# A nanobody against a Spo0A homolog, substitution by substitution

The starting design was a 120-residue nanobody set against the stage 0 sporulation protein A homolog of a Lachnospiraceae bacterium. Its CDR3 loop lay across helices and a strand of the target, supported by CDR1, CDR2 and the framework. Every structure and binding verdict here came from computation rather than experiment.

Target sequence: MKRILIIDDSPFIYKEVAATLEGLDYEVIGHAKSGEEGIAMVQELQPDIITLDIVMPGIDGIETAQKLIEIAPNTKIVMLSSLCDHDTVSEVESLGLKYLVSKPIEKEVLIETLEKVCKE

Starting nanobody: QVQLQESGGGLVQAGGSLRLSCAASGSIGRLVWMGWYRQAPGKEREQVAGIKGDGSTNYADSVKGRFTISRDNDTVYLQMNSLKPEDTAVYYCAAVYYTDGLPTGLGYYWGQGTQVTVSS

Co-folded model of the target and the binder:
Amino acid sequence: MKRILIIDDSPFIYKEVAATLEGLDYEVIGHAKSGEEGIAMVQELQPDIITLDIVMPGIDGIETAQKLIEIAPNTKIVMLSSLCDHDTVSEVESLGLKYLVSKPIEKEVLIETLEKVCKE
Amino acid sequence: QVQLQESGGGLVQAGGSLRLSCAASGSIGRLVWMGWYRQAPGKEREQVAGIKGDGSTNYADSVKGRFTISRDNDTVYLQMNSLKPEDTAVYYCAAVYYTDGLPTGLGYYWGQGTQVTVSS
Repeated sequence: MKRILIIDDSPFIYKEVAATLEGLDYEVIGHAKSGEEGIAMVQELQPDIITLDIVMPGIDGIETAQKLIEIAPNTKIVMLSSLCDHDTVSEVESLGLKYLVSKPIEKEVLIETLEKVCKE
Repeated sequence: QVQLQESGGGLVQAGGSLRLSCAASGSIGRLVWMGWYRQAPGKEREQVAGIKGDGSTNYADSVKGRFTISRDNDTVYLQMNSLKPEDTAVYYCAAVYYTDGLPTGLGYYWGQGTQVTVSS
């Protein structure tokens, strides 16, 4: 059972992700609604995987990812965002991250991405 | 690999119209985002318009109401109306795909660019 923390300011994202993964070997163990909250919860909950939105109030998902790589280097990060243009993808790759799933979530894409992340 | 080929650039008088095309070819995966950037001499490259795989679009404030992006299969168009001298730039097509049809990573690509010159 892989433990997932969601960092996303959307009030609906928890239900959407949990429904997508229902019956699979994943458990959503928390939902942070800001980058700052997410950084604190990572240290408390020690998730296996983080799904991380880019557009958030406060520190954005790029800045959040930079911090998470520093403080939780063994936790896998999947960017999950409506912002997926060329500039954004290039910037995410520059952090050494290789997984981004575009919103709205397509079930098959999220499941396949999580499988690839877990095989690393 | 994916190749992007722009066409439709040229010289036009202020108030005129042009239609740019960008055709993608090669090992095309599932589209995440496709769009247009432009770079005027001495300026940074800026995003002009984009279209996501789900059909949703985005525009720079400077072109809203004048430019329209659309997609037909693996070709993206930029209809540019009411052109101004300030629109003079090299226009670059850009695209983001999930690799190999399923998400194991992202491919992101540039076209070669096409010159648009708007004379006063």

Numbering runs sequentially along each chain, without an antibody scheme. Binder Y37, A94, V96, Y108 and W110 gathered around target H86. Binder K52 and Y98 hydrogen-bonded to the target's backbone, and binder R30 formed a salt bridge with target E106. This design was the first lead.

## 1. Positions 98 and 105

With Y to L at position 98 and G to S at position 105, the predicted grip loosened sharply. In CDR3, Y98 had hydrogen-bonded to the backbone of target S102 and rested against target V109, while G105 had no stable partner. The mutant could not be placed reliably, perhaps because leucine's side chain cannot make that bond.

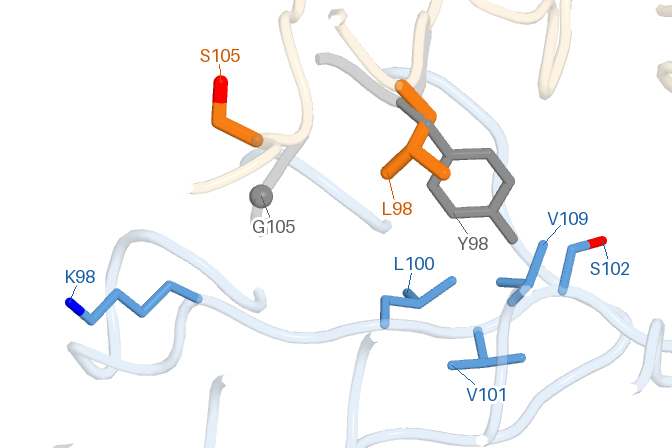
Y to L at 98 and G to S at 105 are overlaid on the earlier pose near target S102 and V109, with old side chains gray, new ones orange and target residues blue. Only one of the repeated predictions is pictured each time, with dashes for its possible hydrogen bonds; the description keeps to bonds found in a majority of the models.

## 2. Positions 52 and 98

This mutant combined K to S at position 52 with Y to R at position 98, and was predicted to bind far worse. K52, in CDR2, had reached the backbone of target S82 and K103. Serine is probably too short for that, and arginine lacks tyrosine's ring, but no dependable pose emerged to test either idea.

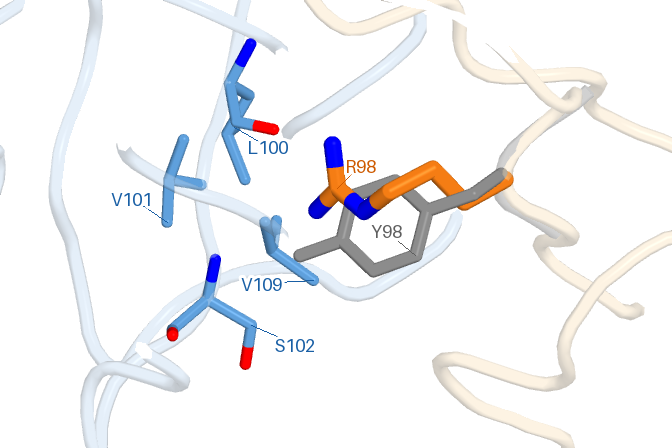
Y to R at 98 is overlaid on the earlier pose near target S102 and V109.

## 3. Positions 32, 98 and 109

Carrying V to Y at position 32, Y to W at position 98 and Y to R at position 109, the binder was expected to attach far less firmly. V32 had touched target C84, and the backbone of Y109 had bonded to target H86. The new placement was uncertain; larger side chains at 32 and 98 may have crowded the interface.

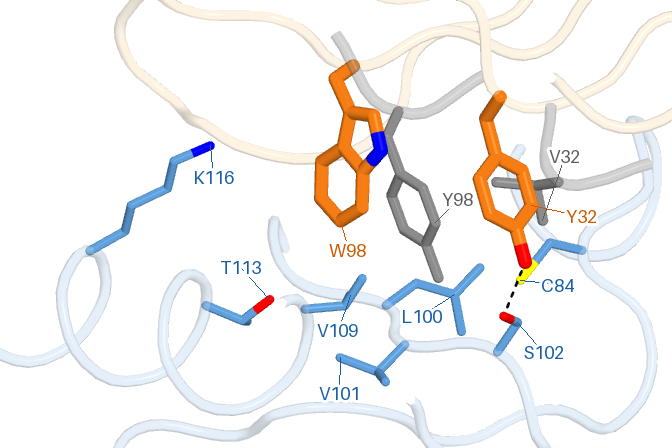
Y to W at 98 and V to Y at 32 appear with target C84, S102 and V109.

## 4. Positions 54, 95 and 98

For D to E at position 54, A to L at position 95 and Y to L at position 98, the computed interface was far worse than the current lead's. D54 and A95 had only grazed target P104 and H86, respectively. No convincing pose was found. Losing Y98 was again a suspect, as was added bulk at 95.

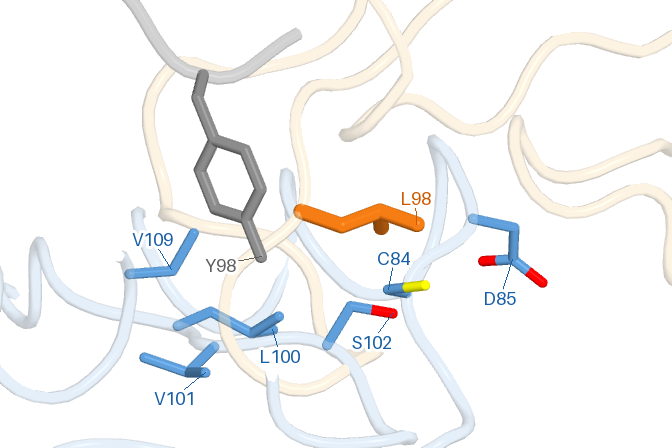
Y to L at 98 is overlaid on the earlier pose beside target L100, S102 and V109.

## 5. Positions 102 and 103

With L to D at position 102 and P to G at position 103, the predicted grip tightened, and this mutant became the current lead. P103 had leaned on target V109 and E112; glycine instead made a backbone hydrogen bond to target T113, possibly because it freed CDR3 to settle differently. D102, unlike the leucine, lay against target E112, although that meeting of like charges hardly explains a gain.

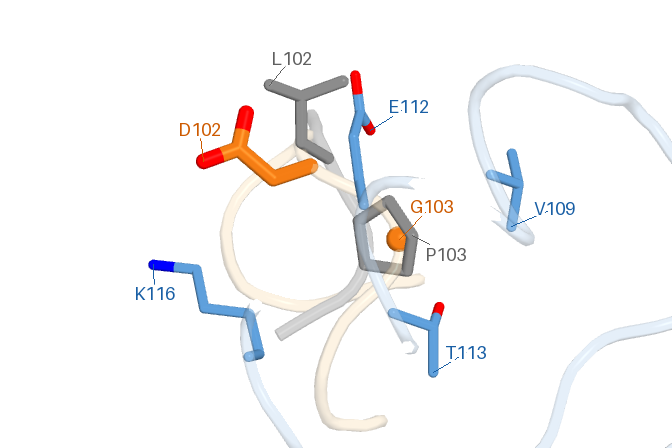
P to G at 103 and L to D at 102 appear with target V109, E112 and T113.

## 6. Positions 94 and 100

A to P at position 94 and D to G at position 100 gave a mutant predicted to bind far worse. A94 had sat against target H86, while D100 only brushed target K116. The model found no trustworthy placement. Proline may have distorted the base of CDR3, or glycine slackened the loop.

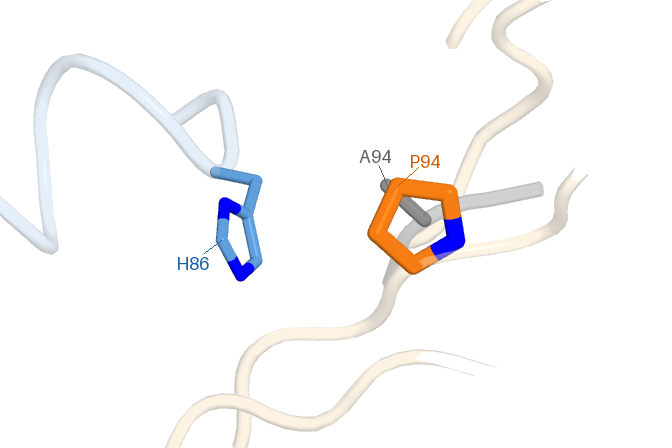
A to P at 94 appears beside target H86.

## 7. Positions 100 and 108

Carrying D to E at position 100 and Y to F at position 108, the binder was expected to attach less firmly. Phenylalanine stayed against target H86, S90 and E93, but lost tyrosine's hydrogen bond to E93 and its contact with target V89. E100 found no lasting partner. Either substitution could have been responsible.

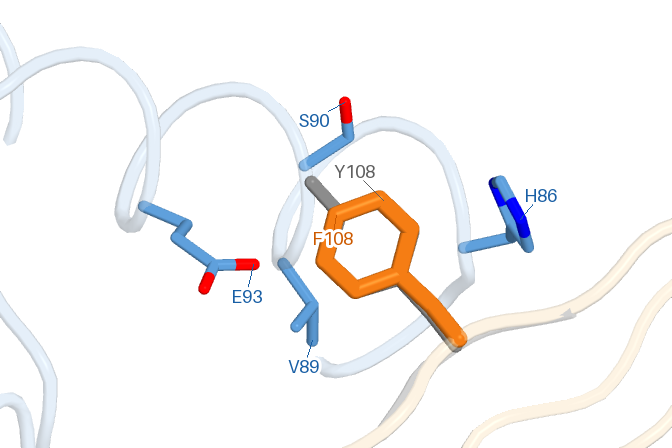
Y to F at 108 appears with target H86, V89, S90 and E93.

## 8. Positions 94, 102 and 105

For A to Y at position 94, D to H at position 102 and G to N at position 105, the computed interface fell far below the current lead's. No reliable contacts could be read. Tyrosine plausibly overfilled alanine's place beside target H86, though the two loop substitutions may also have mattered.

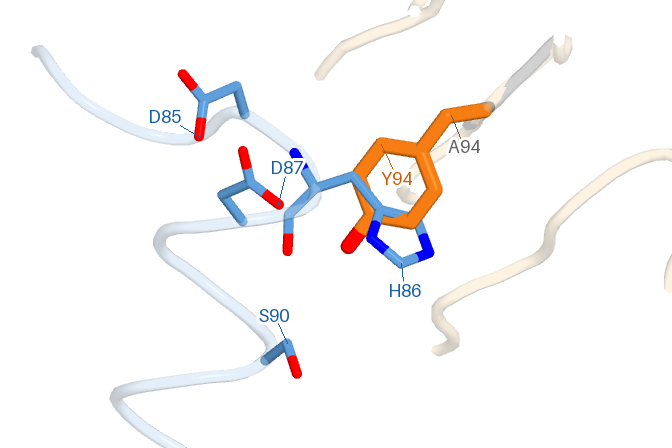
A to Y at 94 is overlaid on the earlier pose near target D85, H86 and D87.

## 9. Positions 103, 104 and 109

With G to L at position 103, T to S at position 104 and Y to R at position 109, the predicted grip loosened. L103 met target E108, V109 and E112, and its backbone bond moved from target T113 to E112. S104 gained a hydrogen bond to target K116 but left target Y99, and R109 lost the backbone bond to target H86. The losses apparently outweighed the new contacts.

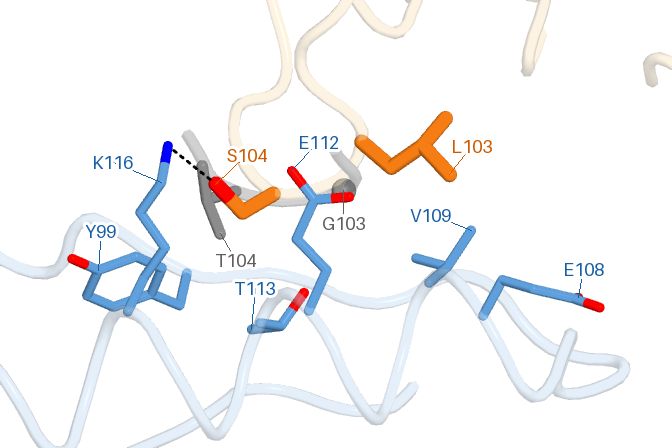
T to S at 104 and G to L at 103 appear with target Y99, E112 and K116.

## 10. Positions 30 and 52

The prediction for R to H at position 30 with K to D at position 52 was weaker binding. The salt bridge to target E106 vanished, as did the bonds to the backbone of target S82 and K103. Both replacements were shorter, and aspartate cannot donate hydrogen bonds as lysine does, which may explain why neither held a contact.

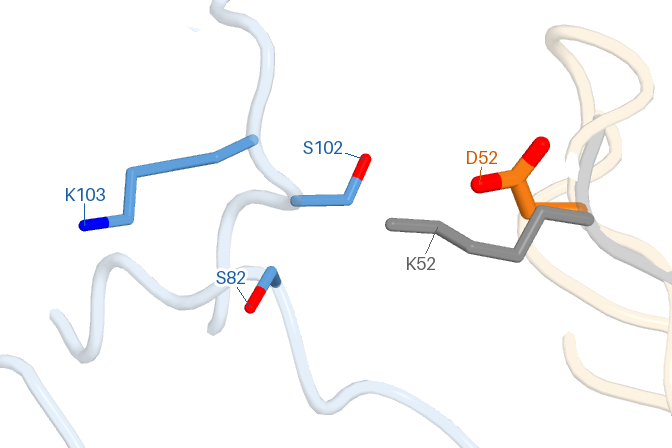
K to D at 52 appears with target S82, S102 and K103.

## 11. Positions 101, 104 and 108

Carrying G to S at position 101, T to V at position 104 and Y to L at position 108, the binder was expected to attach more firmly, and it became the current lead. S101 had no steady partner. V104 kept target Y99 and T113 and exchanged target K116 for V109 and E112, suggesting that a nonpolar side chain suited this patch.

L108 gave up target E93 but retained target H86, V89 and S90. The E93 hydrogen bond therefore looked dispensable, and the V89 contact, which phenylalanine had lost, may have mattered more.

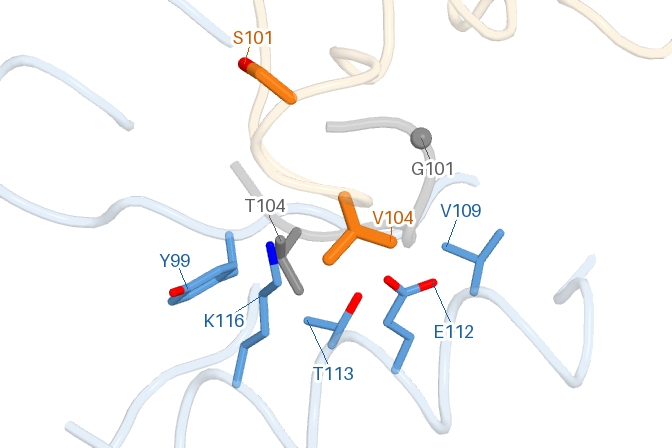
T to V at 104 and G to S at 101 appear with target Y99, V109, E112 and T113.

## 12. Positions 30, 32 and 102

For R to E at position 30, V to P at position 32 and D to T at position 102, the computed interface was far poorer than the current lead's. By then R30 only skimmed target E106 and V109, and D102 bonded through its backbone to target K116. The pose was unresolved, but glutamate may have repelled target E106, and proline may have bent CDR1 away from target C84.

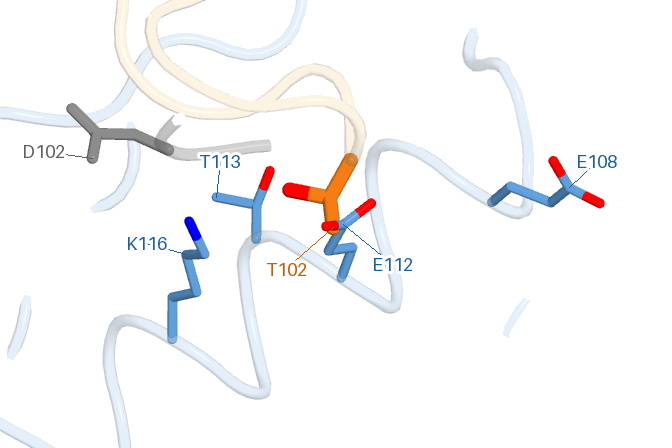
D to T at 102 is overlaid on the earlier pose near target E112 and K116.

## 13. Positions 52 and 98

With K to L at position 52 and Y to N at position 98, the predicted grip loosened greatly. Both original side chains had bonded to the target's backbone, and the mutant had no credible placement. Leucine lacks a polar tip, and asparagine probably lacked the reach.

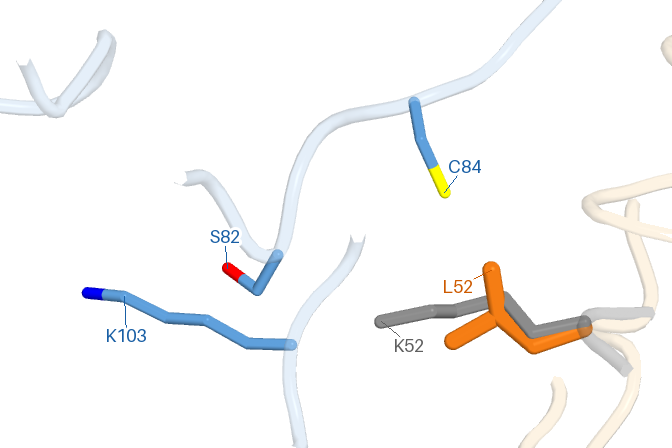
K to L at 52 is overlaid on the earlier pose near target S82, C84 and K103.

## 14. Positions 95 and 102

A to Q at position 95 and D to I at position 102 produced a mutant predicted to bind much worse. Q95, like alanine, scarcely met target H86. I102 lay against target E112, and the backbone bond to target K116 was gone. These modest changes do not fully explain so large a drop.

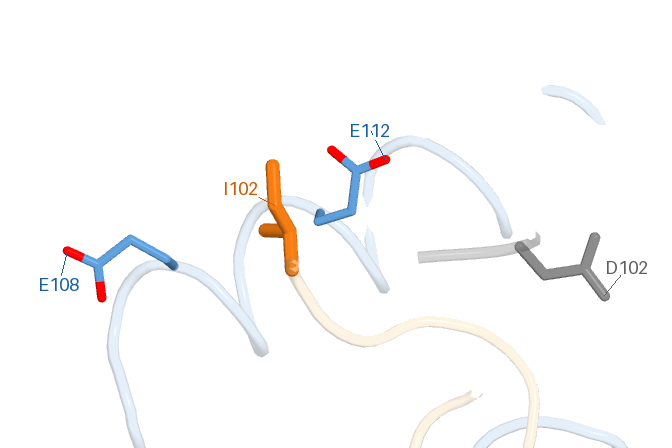
D to I at 102 appears near target E108 and E112, with the old binder overlaid on the new pose.

## 15. Positions 33, 54 and 109

Carrying W to F at position 33, D to Y at position 54 and Y to E at position 109, the binder was expected to attach much less firmly. W33, in CDR1, had covered target C84, D85 and H86. A smaller ring might cover less, and glutamate might be unwelcome near this acidic stretch, but without a dependable pose both remained guesses.

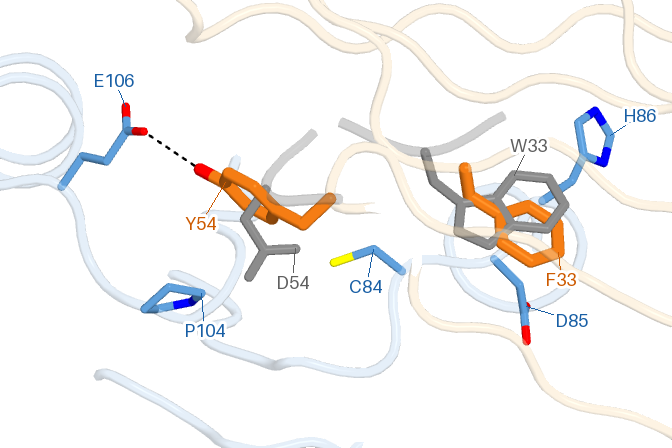
W to F at 33 and D to Y at 54 appear with target C84, D85, H86 and P104.

## 16. Positions 96 and 98

For V to S at position 96 and Y to R at position 98, the computed interface trailed the current lead's by a wide margin. V96 had nestled against target H86 and V89. No clear placement emerged, conceivably because serine removed nonpolar surface there while arginine again proved a poor substitute for tyrosine.

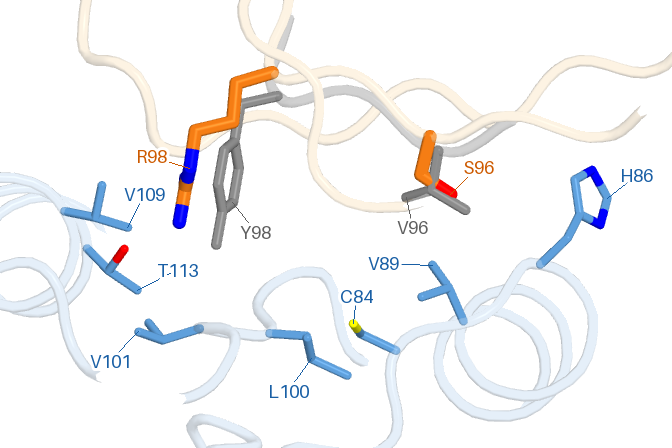
Y to R at 98 and V to S at 96 are overlaid on the earlier pose near target H86, V89 and V109.

## 17. Positions 32 and 105

With V to I at position 32 and G to I at position 105, the predicted grip tightened, making this the current lead. I32 touched target C84 as valine had, perhaps more snugly. I105 made no lasting contact but may have stiffened CDR3. Elsewhere, Y98 gained a hydrogen bond to the backbone of target L100.

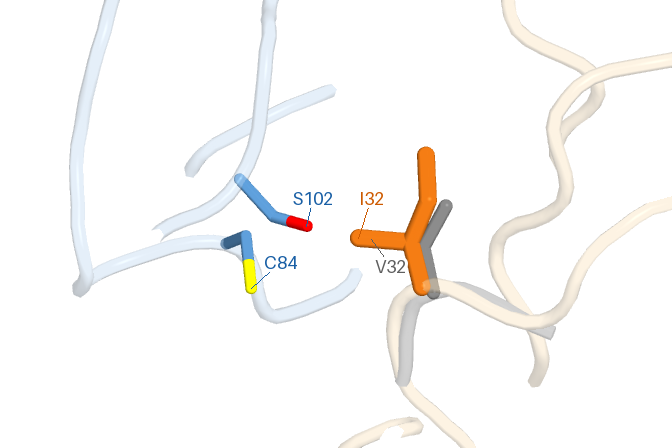
V to I at 32 appears with target C84 and S102.

## 18. Positions 33, 101 and 106

The mutant with W to H at position 33, S to Y at position 101 and L to D at position 106 was predicted to bind worse. H33 lost target H86, Y101 only brushed the target, and D106 lost target V89, a poor partner for a charge. Binder Y37 also traded its bonds with target D87 for one with target D85, and Y98 left target V109. New contacts at D102 and G103 apparently did not compensate.

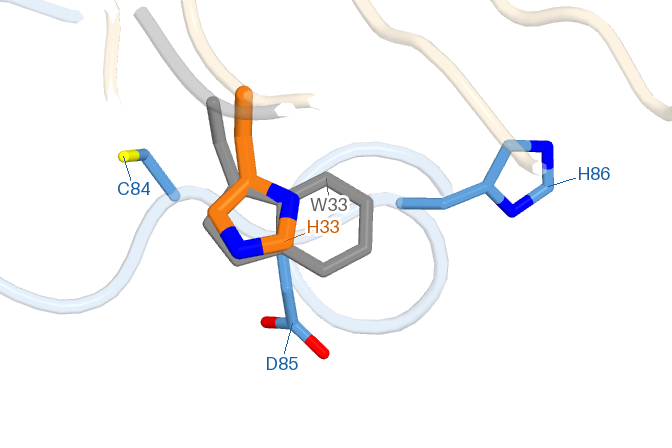
W to H at 33 appears with target C84, D85 and H86.

## The resulting design and what the target wants

Mutant 17 was the best overall, carrying the substitutions of mutants 5, 11 and 17. It had a confidently modelled interface and was predicted to bind far better than the start.

Final nanobody: QVQLQESGGGLVQAGGSLRLSCAASGSIGRLIWMGWYRQAPGKEREQVAGIKGDGSTNYADSVKGRFTISRDNDTVYLQMNSLKPEDTAVYYCAAVYYTDSDGVILGLYWGQGTQVTVSS

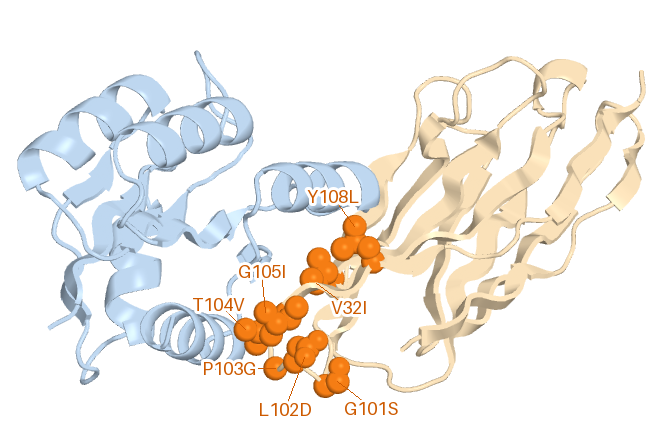
The final complex shows the target in pale blue and the binder in pale orange, with side chains changed from the start as orange spheres.

Because substitutions always came in groups, preferences at single positions remain inferences. The predictions favored enclosing target H86 with binder W33, Y37, V96, W110 and a small A94, while binder Y37 and Q47 hydrogen-bonded to target D87 and D85, respectively. They favored aliphatic side chains at binder 96, 106 and 108 against target V89, at 32 against target C84, and at 104 against the helix bearing target T113, preceded by aspartate and glycine at 102 and 103.

They also favored long hydrogen-bond donors reaching the target's backbone: every mutant that replaced binder K52 or Y98 fared worse. Beyond keeping those two, the predictions argued for avoiding bulk at 94 or 95, proline at 32 or 94, smaller rings at 33, and polar replacements at 96 or 106.